Engineer: The target is a sigma factor from Gammaproteobacteria, possibly just one domain of it.

Target sequence: MVLELLEDIARLLEGLKPEVRKVFLMVQCDWLTYKLITKQMGISLRSVERYVAEALYYCSVLRYGANE

Starting minibinder: SVAEELIKKIIRQGPDFFKGQAEYWREIVEALEKALEEAGGADREDIEELIEAAKFLARFHEVNYEAAKKIEEELKR

Computed backbone of the complex, before any changes:
Amino acid sequence: MVLELLEDIARLLEGLKPEVRKVFLMVQCDWLTYKLITKQMGISLRSVERYVAEALYYCSVLRYGANE
Amino acid sequence: SVAEELIKKIIRQGPDFFKGQAEYWREIVEALEKALEEAGGADREDIEELIEAAKFLARFHEVNYEAAKKIEEELKR
Repeated sequence: MVLELLEDIARLLEGLKPEVRKVFLMVQCDWLTYKLITKQMGISLRSVERYVAEALYYCSVLRYGANE
Repeated sequence: SVAEELIKKIIRQGPDFFKGQAEYWREIVEALEKALEEAGGADREDIEELIEAAKFLARFHEVNYEAAKKIEEELKR
């Protein structure tokens, strides 16, 4: 049952582009600063900010369930 | 798989981290709901979007906390 909830979240996250999902998990689960993420992924700070915003928007839109 | 990746991070961090994050985001939701009561016009829509994102994050971390706790308990049997 807990694993079912976790799999539902994982399925939601599968809808994200791989680089967007990676940044989201680094921020939320690994507690990495944006600066460290730029170094580890070799991307700009603006890209990190954009990916975080994209992940949250995507998850919020699916959470609203407008098309369900 | 994404689920396997998430489980690895949950095990690495342990339950206390996710419990703290869930509590933090619930506090952010409460603060945003108060701000919404005082907001007018277009600001309300922006705050509502922030509330939904914060609610998602609170639930995300609470699910991770419960999973970490279950895994920890099964390892102690």

Every structure and outcome we discuss is a computational prediction, not a measurement.

The first trial makes K9H and R59W. Binder K9, in helix 1, lies against target L25 and C29 and forms a salt bridge with D30. Binder R59, in helix 3, has no steady partner. What happens?

Analyst: The pair is predicted to be tolerated, without gain, so the starting sequence remains the working design. H9 keeps those neighbours, with a hydrogen bond replacing the salt bridge. W59 reaches target D8, I9, L12 and R63, but binder V63 loses target L5 and L6. The gains and losses may cancel.

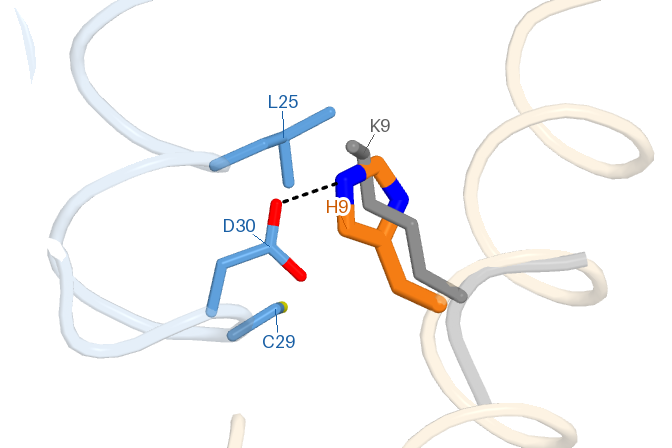
K9H beside target L25, C29 and D30, with the old side chain gray, the new one orange and target residues blue. Each close-up shows one of several predicted models, with close polar atoms joined by dashes; the description keeps to bonds found in a majority of the models.

Engineer: Next come A53E and L57V in helix 3. A53 grazes target S60, while L57 rests against target F24, Q28 and L56.

Analyst: The variant is about level by the score and is not kept. E53 meets target L56, V57 only skims the surface, and binder H61 loses its hydrogen bond to the backbone of target Q28. The longer residue at 53 may compensate for the shorter one at 57.

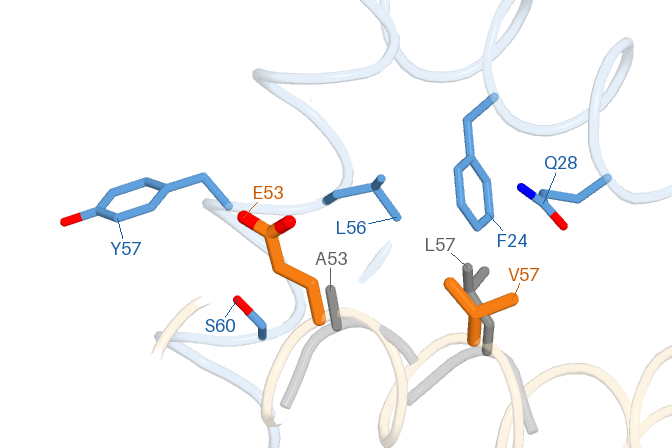
L57V and A53E with target F24, Q28, L56 and S60.

Engineer: What about E5V, Q13I and L57N? In helix 1, E5 touches target L25 and Q13 hydrogen-bonds to the backbone of target C29. L57 covers the patch around target F24.

Analyst: They are predicted to be severely damaging and are dropped. No reliable bound arrangement emerges. Polar asparagine may suit that largely nonpolar patch poorly, and isoleucine's side chain cannot hydrogen-bond, but these effects are not separated.

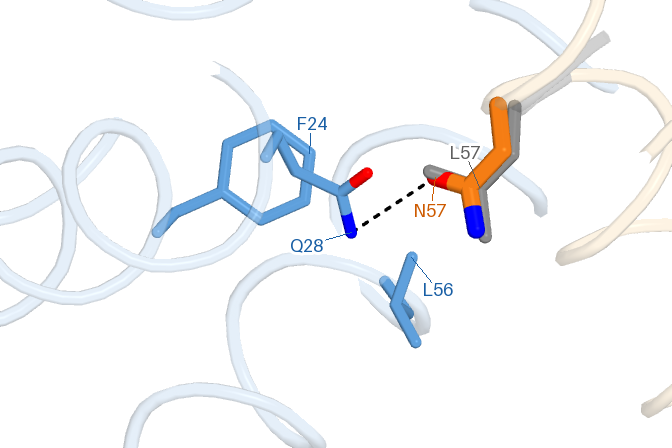
L57N with target F24, Q28 and L56.

Engineer: Now F60K and V63T, in helix 3. F60 sits against target I9, F24 and C29, and V63 against target L5, L6 and I9.

Analyst: This is far inferior by the score and is discarded. The binder cannot be placed with confidence. Both mutations bring polar groups to a hydrophobic surface, and burying lysine's charge is probably costly.

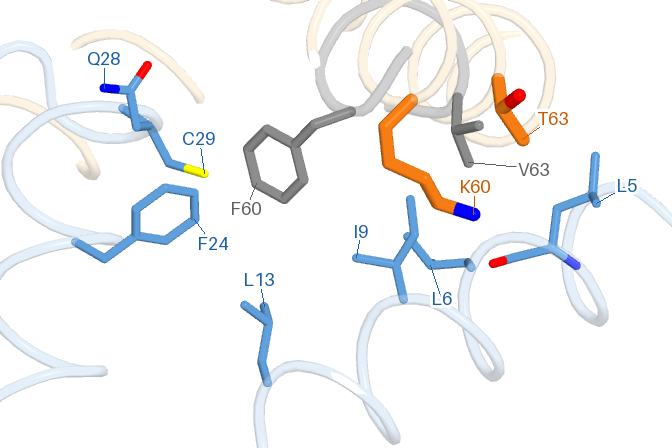
F60K and V63T laid onto the earlier design's pose, with target L5, L6, I9, F24 and C29.

Engineer: How do V2T and E52A fare? Binder V2, at the start of helix 1, contacts target A10, L13, E14 and R21. E52, in helix 3, leans on target Y64.

Analyst: They are predicted to be advantageous, and both enter the working design. T2 keeps the same neighbours, while A52 leaves target Y64 and just brushes S60. Threonine has roughly valine's shape, with a hydroxyl that may suit the charged target E14 and R21, though either mutation could be responsible.

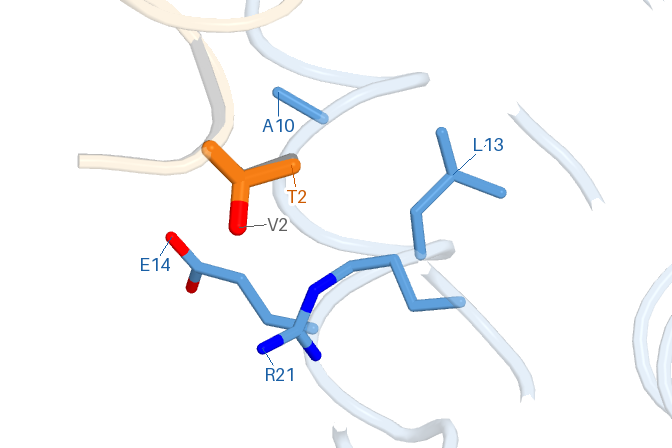
V2T with target A10, L13, E14 and R21.

Engineer: Then Q21R and K76R. Q21, in helix 2, is at the edge of target W31, and K76, near the binder's end, has no stable contact.

Analyst: The pair is predicted to be tolerated, and the working design stays as it is. R21 settles against target W31, as arginine often does on aromatic rings, while R76 finds no partner. An added contact need not bring a benefit.

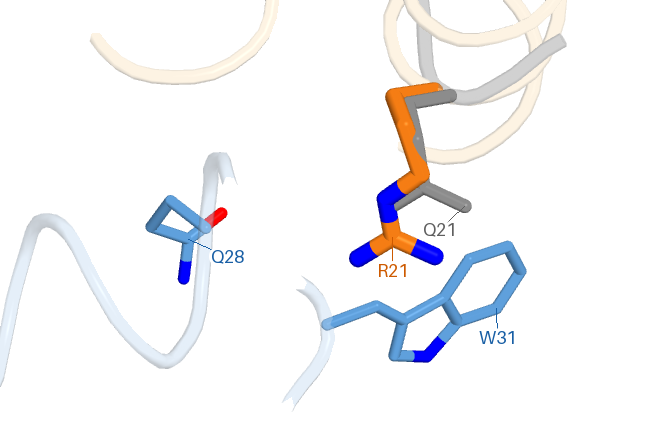
Q21R with target Q28 and W31.

Engineer: Take Q13K, F17T and L57W. Q13 bonds to the backbone of target C29, F17 in helix 2 touches target C29 and W31, and L57 meets target F24, Q28 and L56.

Analyst: By the score, the result is far inferior, and it is set aside. With no dependable model of the complex, new contacts are unknown. Tryptophan may crowd the leucine's site, while the other mutations may loosen the hold around target C29.

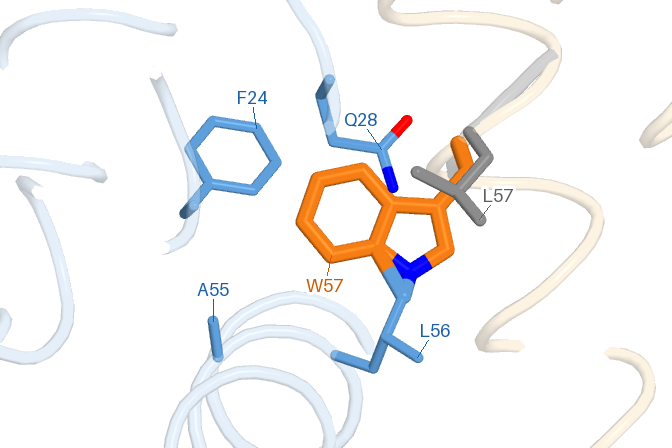
L57W with target F24, Q28, A55 and L56.

Engineer: What of E37A, R59E and E66L? E37, in helix 2, has no steady target contact. In helix 3, R59 now grazes target L5, and E66 touches target V2.

Analyst: This variant is superior by the score and becomes the working design. E59 forms a salt bridge with target R63 and a hydrogen bond with Y64, and binder F56 and K55 also gain contact with that pair. L66 stays on target V2, and A37 remains unengaged. Reversing the charge near an arginine is a plausible cause, although leucine may also suit the target's valine better.

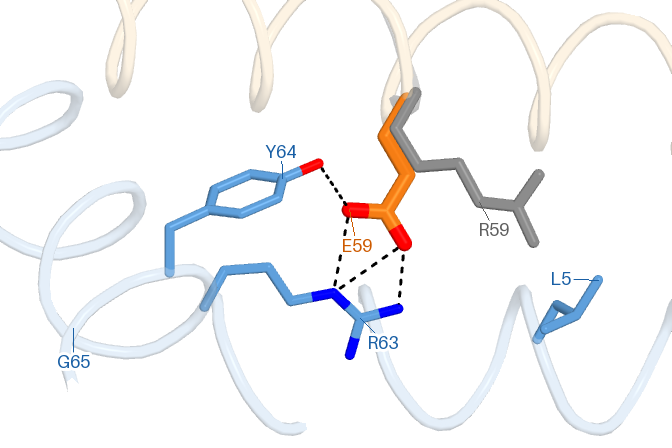
R59E with target L5, R63 and Y64.

Engineer: Next are K9A and A68G. K9 still spans target L25, C29 and D30, while A68, in helix 3, has no lasting partner.

Analyst: The pair is predicted to be damaging and is not adopted. A9 retains only target C29, so the salt bridge is gone, although binder Q13 picks up a hydrogen bond to target D30. Losing the charge pair may matter, and glycine may also destabilize the helix.

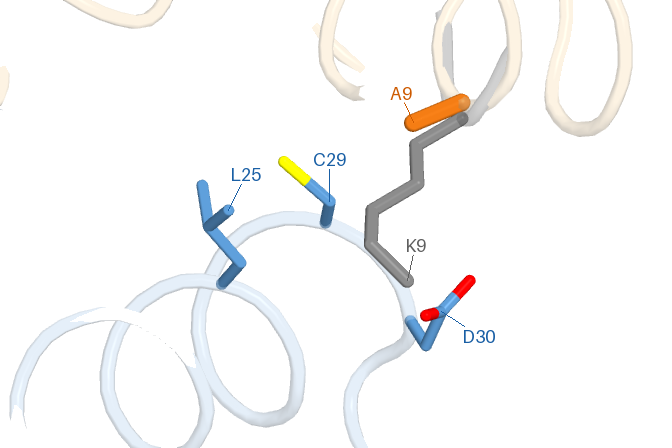
K9A with target L25, C29 and D30.

Engineer: And F17Y with Q21V, in helix 2? F17 rests on target W31, which Q21 only brushes.

Analyst: They are inferior by the score, so neither stays. Y17 keeps target W31 and adds a hydrogen bond to the backbone of target Q28, while V21 has no steady contact. The contacts do not readily explain the decline.

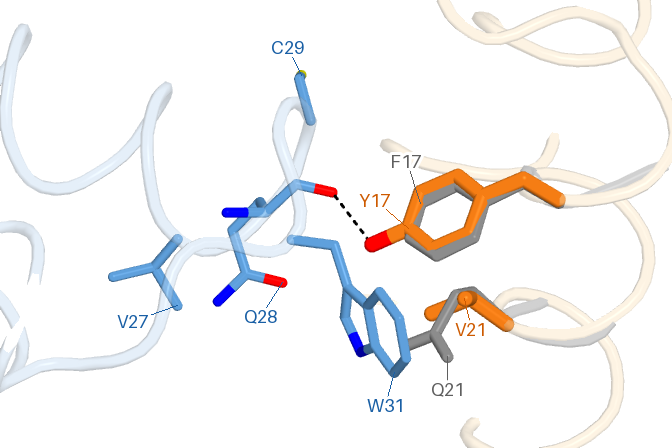
F17Y and Q21V with target V27, Q28, C29 and W31.

Engineer: Consider T2I and V63W. T2 sits among target A10, L13, E14 and R21, and by now hydrogen-bonds to E14. V63 lies on target L5, L6 and I9.

Analyst: The combination is predicted to be strongly damaging and is rejected. I2 keeps the neighbours but loses the hydrogen bond. W63 loses target L6, and binder L66 comes away from target V2. The bulky ring may displace helix 3, and the missing hydroxyl may add to the cost.

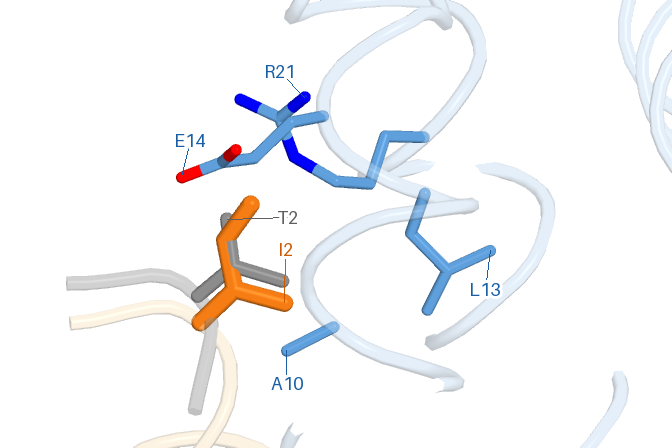
T2I with target A10, L13, E14 and R21.

Engineer: What do A3K and A53I do? A3, in helix 1, lightly touches target A10, as A53 does target S60.

Analyst: Together they are predicted to be advantageous, and the working design takes both. K3 makes a salt bridge with target E7, and I53 fits against target L56 and S60. Binder A52 and E59 also gain packing against target Y64. Each longer side chain seems to reach surface that alanine leaves unused, but their shares are unknown.

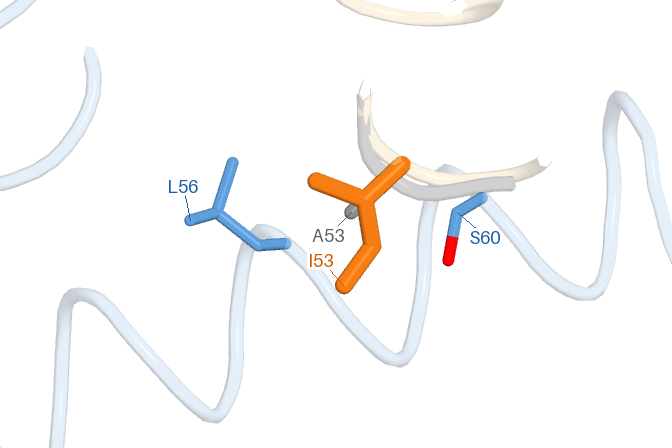
A53I with target L56 and S60.

Engineer: Now E59Y and H61N, in helix 3. E59 pairs with target R63 and Y64, and H61 hydrogen-bonds to both the backbone and side chain of target Q28.

Analyst: The variant is far inferior by the score and goes no further. Y59 touches target I9 and R63 without a salt bridge, and N61 scarcely reaches target Q28. Binder F56 also loses target L12. Removing two polar anchors at once probably accounts for the drop.

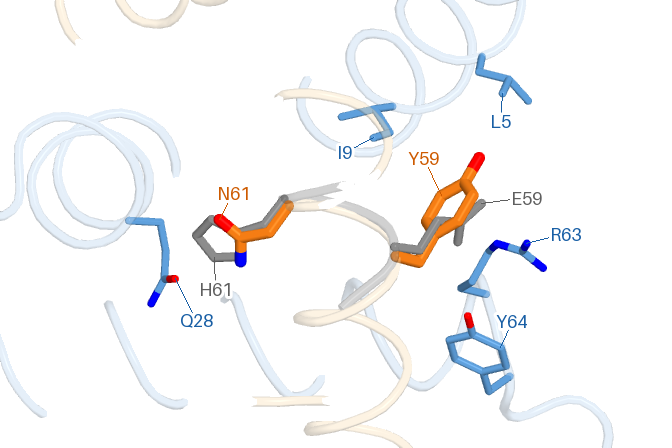
E59Y and H61N with target I9, Q28, R63 and Y64.

Engineer: How about L57G and F60Y? Both original residues contact target F24 and Q28. L57 also meets target L56, and F60 target I9 and C29.

Analyst: These are predicted to be highly damaging and are left out. The binder's position becomes uncertain. Glycine removes a packing side chain and tends to weaken helices, while tyrosine may bury a hydroxyl without a partner. Either could be enough.

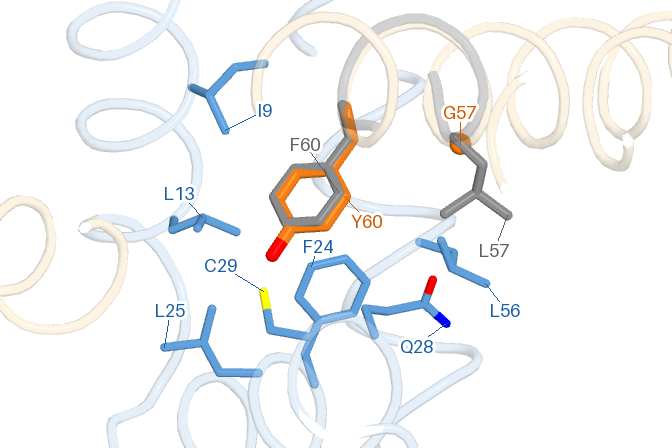
F60Y and L57G with target I9, F24, Q28, C29 and L56.

Engineer: Another trial combines A52Y, F60W and N64D along helix 3. A52 touches target Y64, F60 occupies the site around target I9 and F24, and N64 skims target L6 and C29.

Analyst: It is inferior by the score, by a wide margin, and the working design stands. There is no trustworthy placement to inspect. Tryptophan may be too large at 60, or aspartate may put charge too near nonpolar surface, and the tyrosine cannot be cleared either.

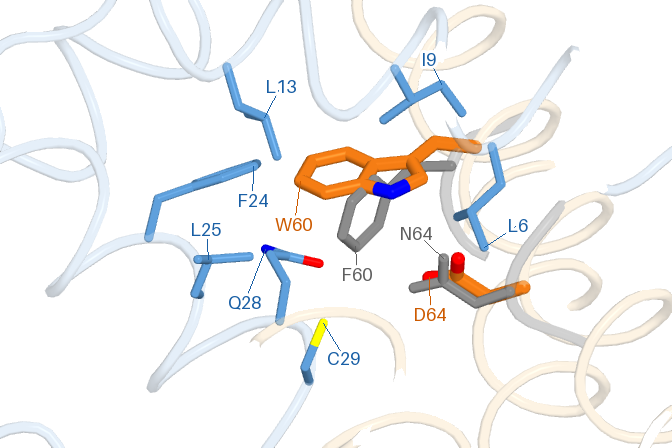
F60W and N64D with target L6, I9, F24 and C29.

Engineer: What follows from F17Q and E59F? F17 lies on target W31, and E59 holds target R63 and Y64.

Analyst: They are predicted to be damaging and are not retained. Q17 still touches target W31, while F59 trades the polar bonds for packing against target L5, I9 and R63. Binder Q13 switches its hydrogen bond from target C29 to W31. The new packing may not repay the lost salt bridge, though F17Q could contribute.

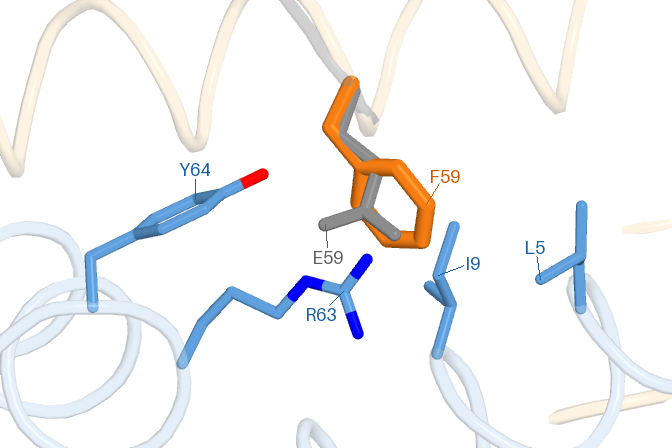
E59F with target L5, I9, R63 and Y64.

Engineer: Next, E5K, I10E and L66F. In helix 1, E5 and I10 now only graze target L25 and L6, respectively. L66 contacts target V2.

Analyst: By the score this set is far inferior, and it is dropped. No convincing complex is predicted. Glutamate at 10 would put charge beside a target leucine and might disturb the binder's own packing, but the trial does not isolate it.

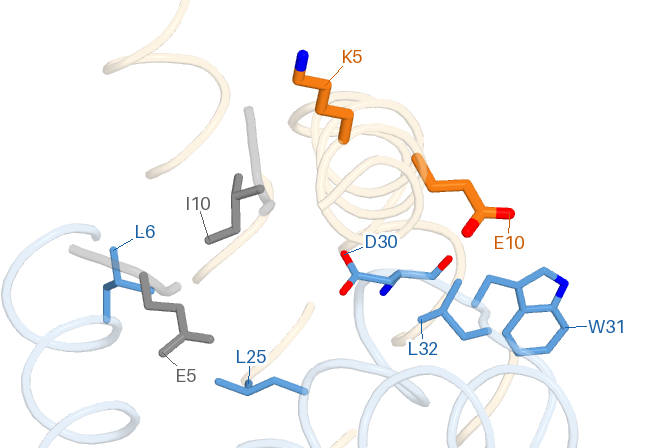
I10E and E5K laid onto the earlier design's pose, with target L6, L25 and D30.

Engineer: And E5W with E59M? E5 is marginally in contact with target L25, and E59 keeps its bonds to target R63 and Y64.

Analyst: The pair is predicted to be severely damaging, so neither is kept. W5 lies on target L25, which binder K9 loses. M59 touches target I9 in place of R63 and Y64. Every replacement tried for E59 loses the salt bridge and fares worse, which suggests it matters, although each comes with another mutation.

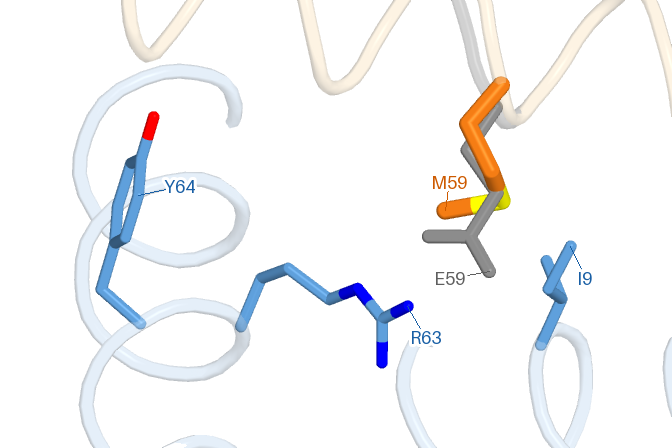
E59M with target I9, R63 and Y64.

Engineer: Which design is best overall?

Analyst: The working design carrying V2T, A3K, E37A, E52A, A53I, R59E and E66L. It is far superior to the start by the score, and its interface is predicted with confidence.

Its sequence: STKEELIKKIIRQGPDFFKGQAEYWREIVEALEKALAEAGGADREDIEELIAIAKFLAEFHEVNYLAAKKIEEELKR

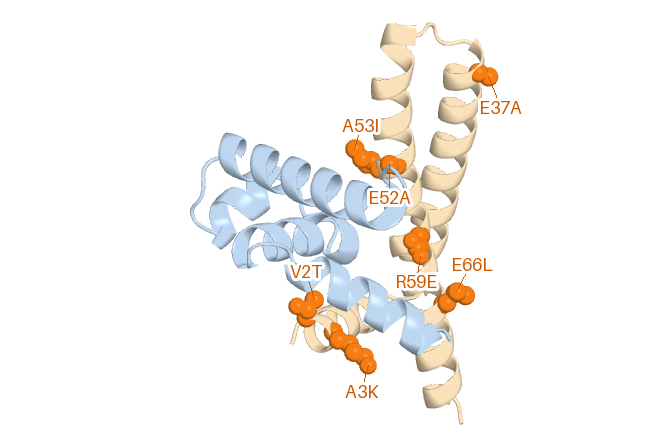
The whole final complex, with the target pale blue, the binder pale orange and side chains that differ from the start as orange spheres.

Engineer: So what does this target want from a binder?

Analyst: The predictions favor a hydrophobic face on binder helix 3, where I53, F56, L57, F60, V63 and L66 cover target residues including V2, L6, I9, L12, F24 and L56. Binder L6 and I7 add packing on target L6, and binder F17 supplies an aromatic ring against target W31.

Around that core, they favor matched polar partners: binder K3 with target E7, binder K9 with target D30, and binder E59 with target R63 and Y64. Binder T2 hydrogen-bonds to target E14 and R21, while binder Q13 and H61 hold the target backbone at C29 and Q28.

They disfavor charge in the core, bulkier residues at binder positions 57, 60 and 63, glycine or asparagine at 57, and exchanging E59 for hydrophobic packing. Because the mutations always come in groups, these preferences for single positions remain inferences.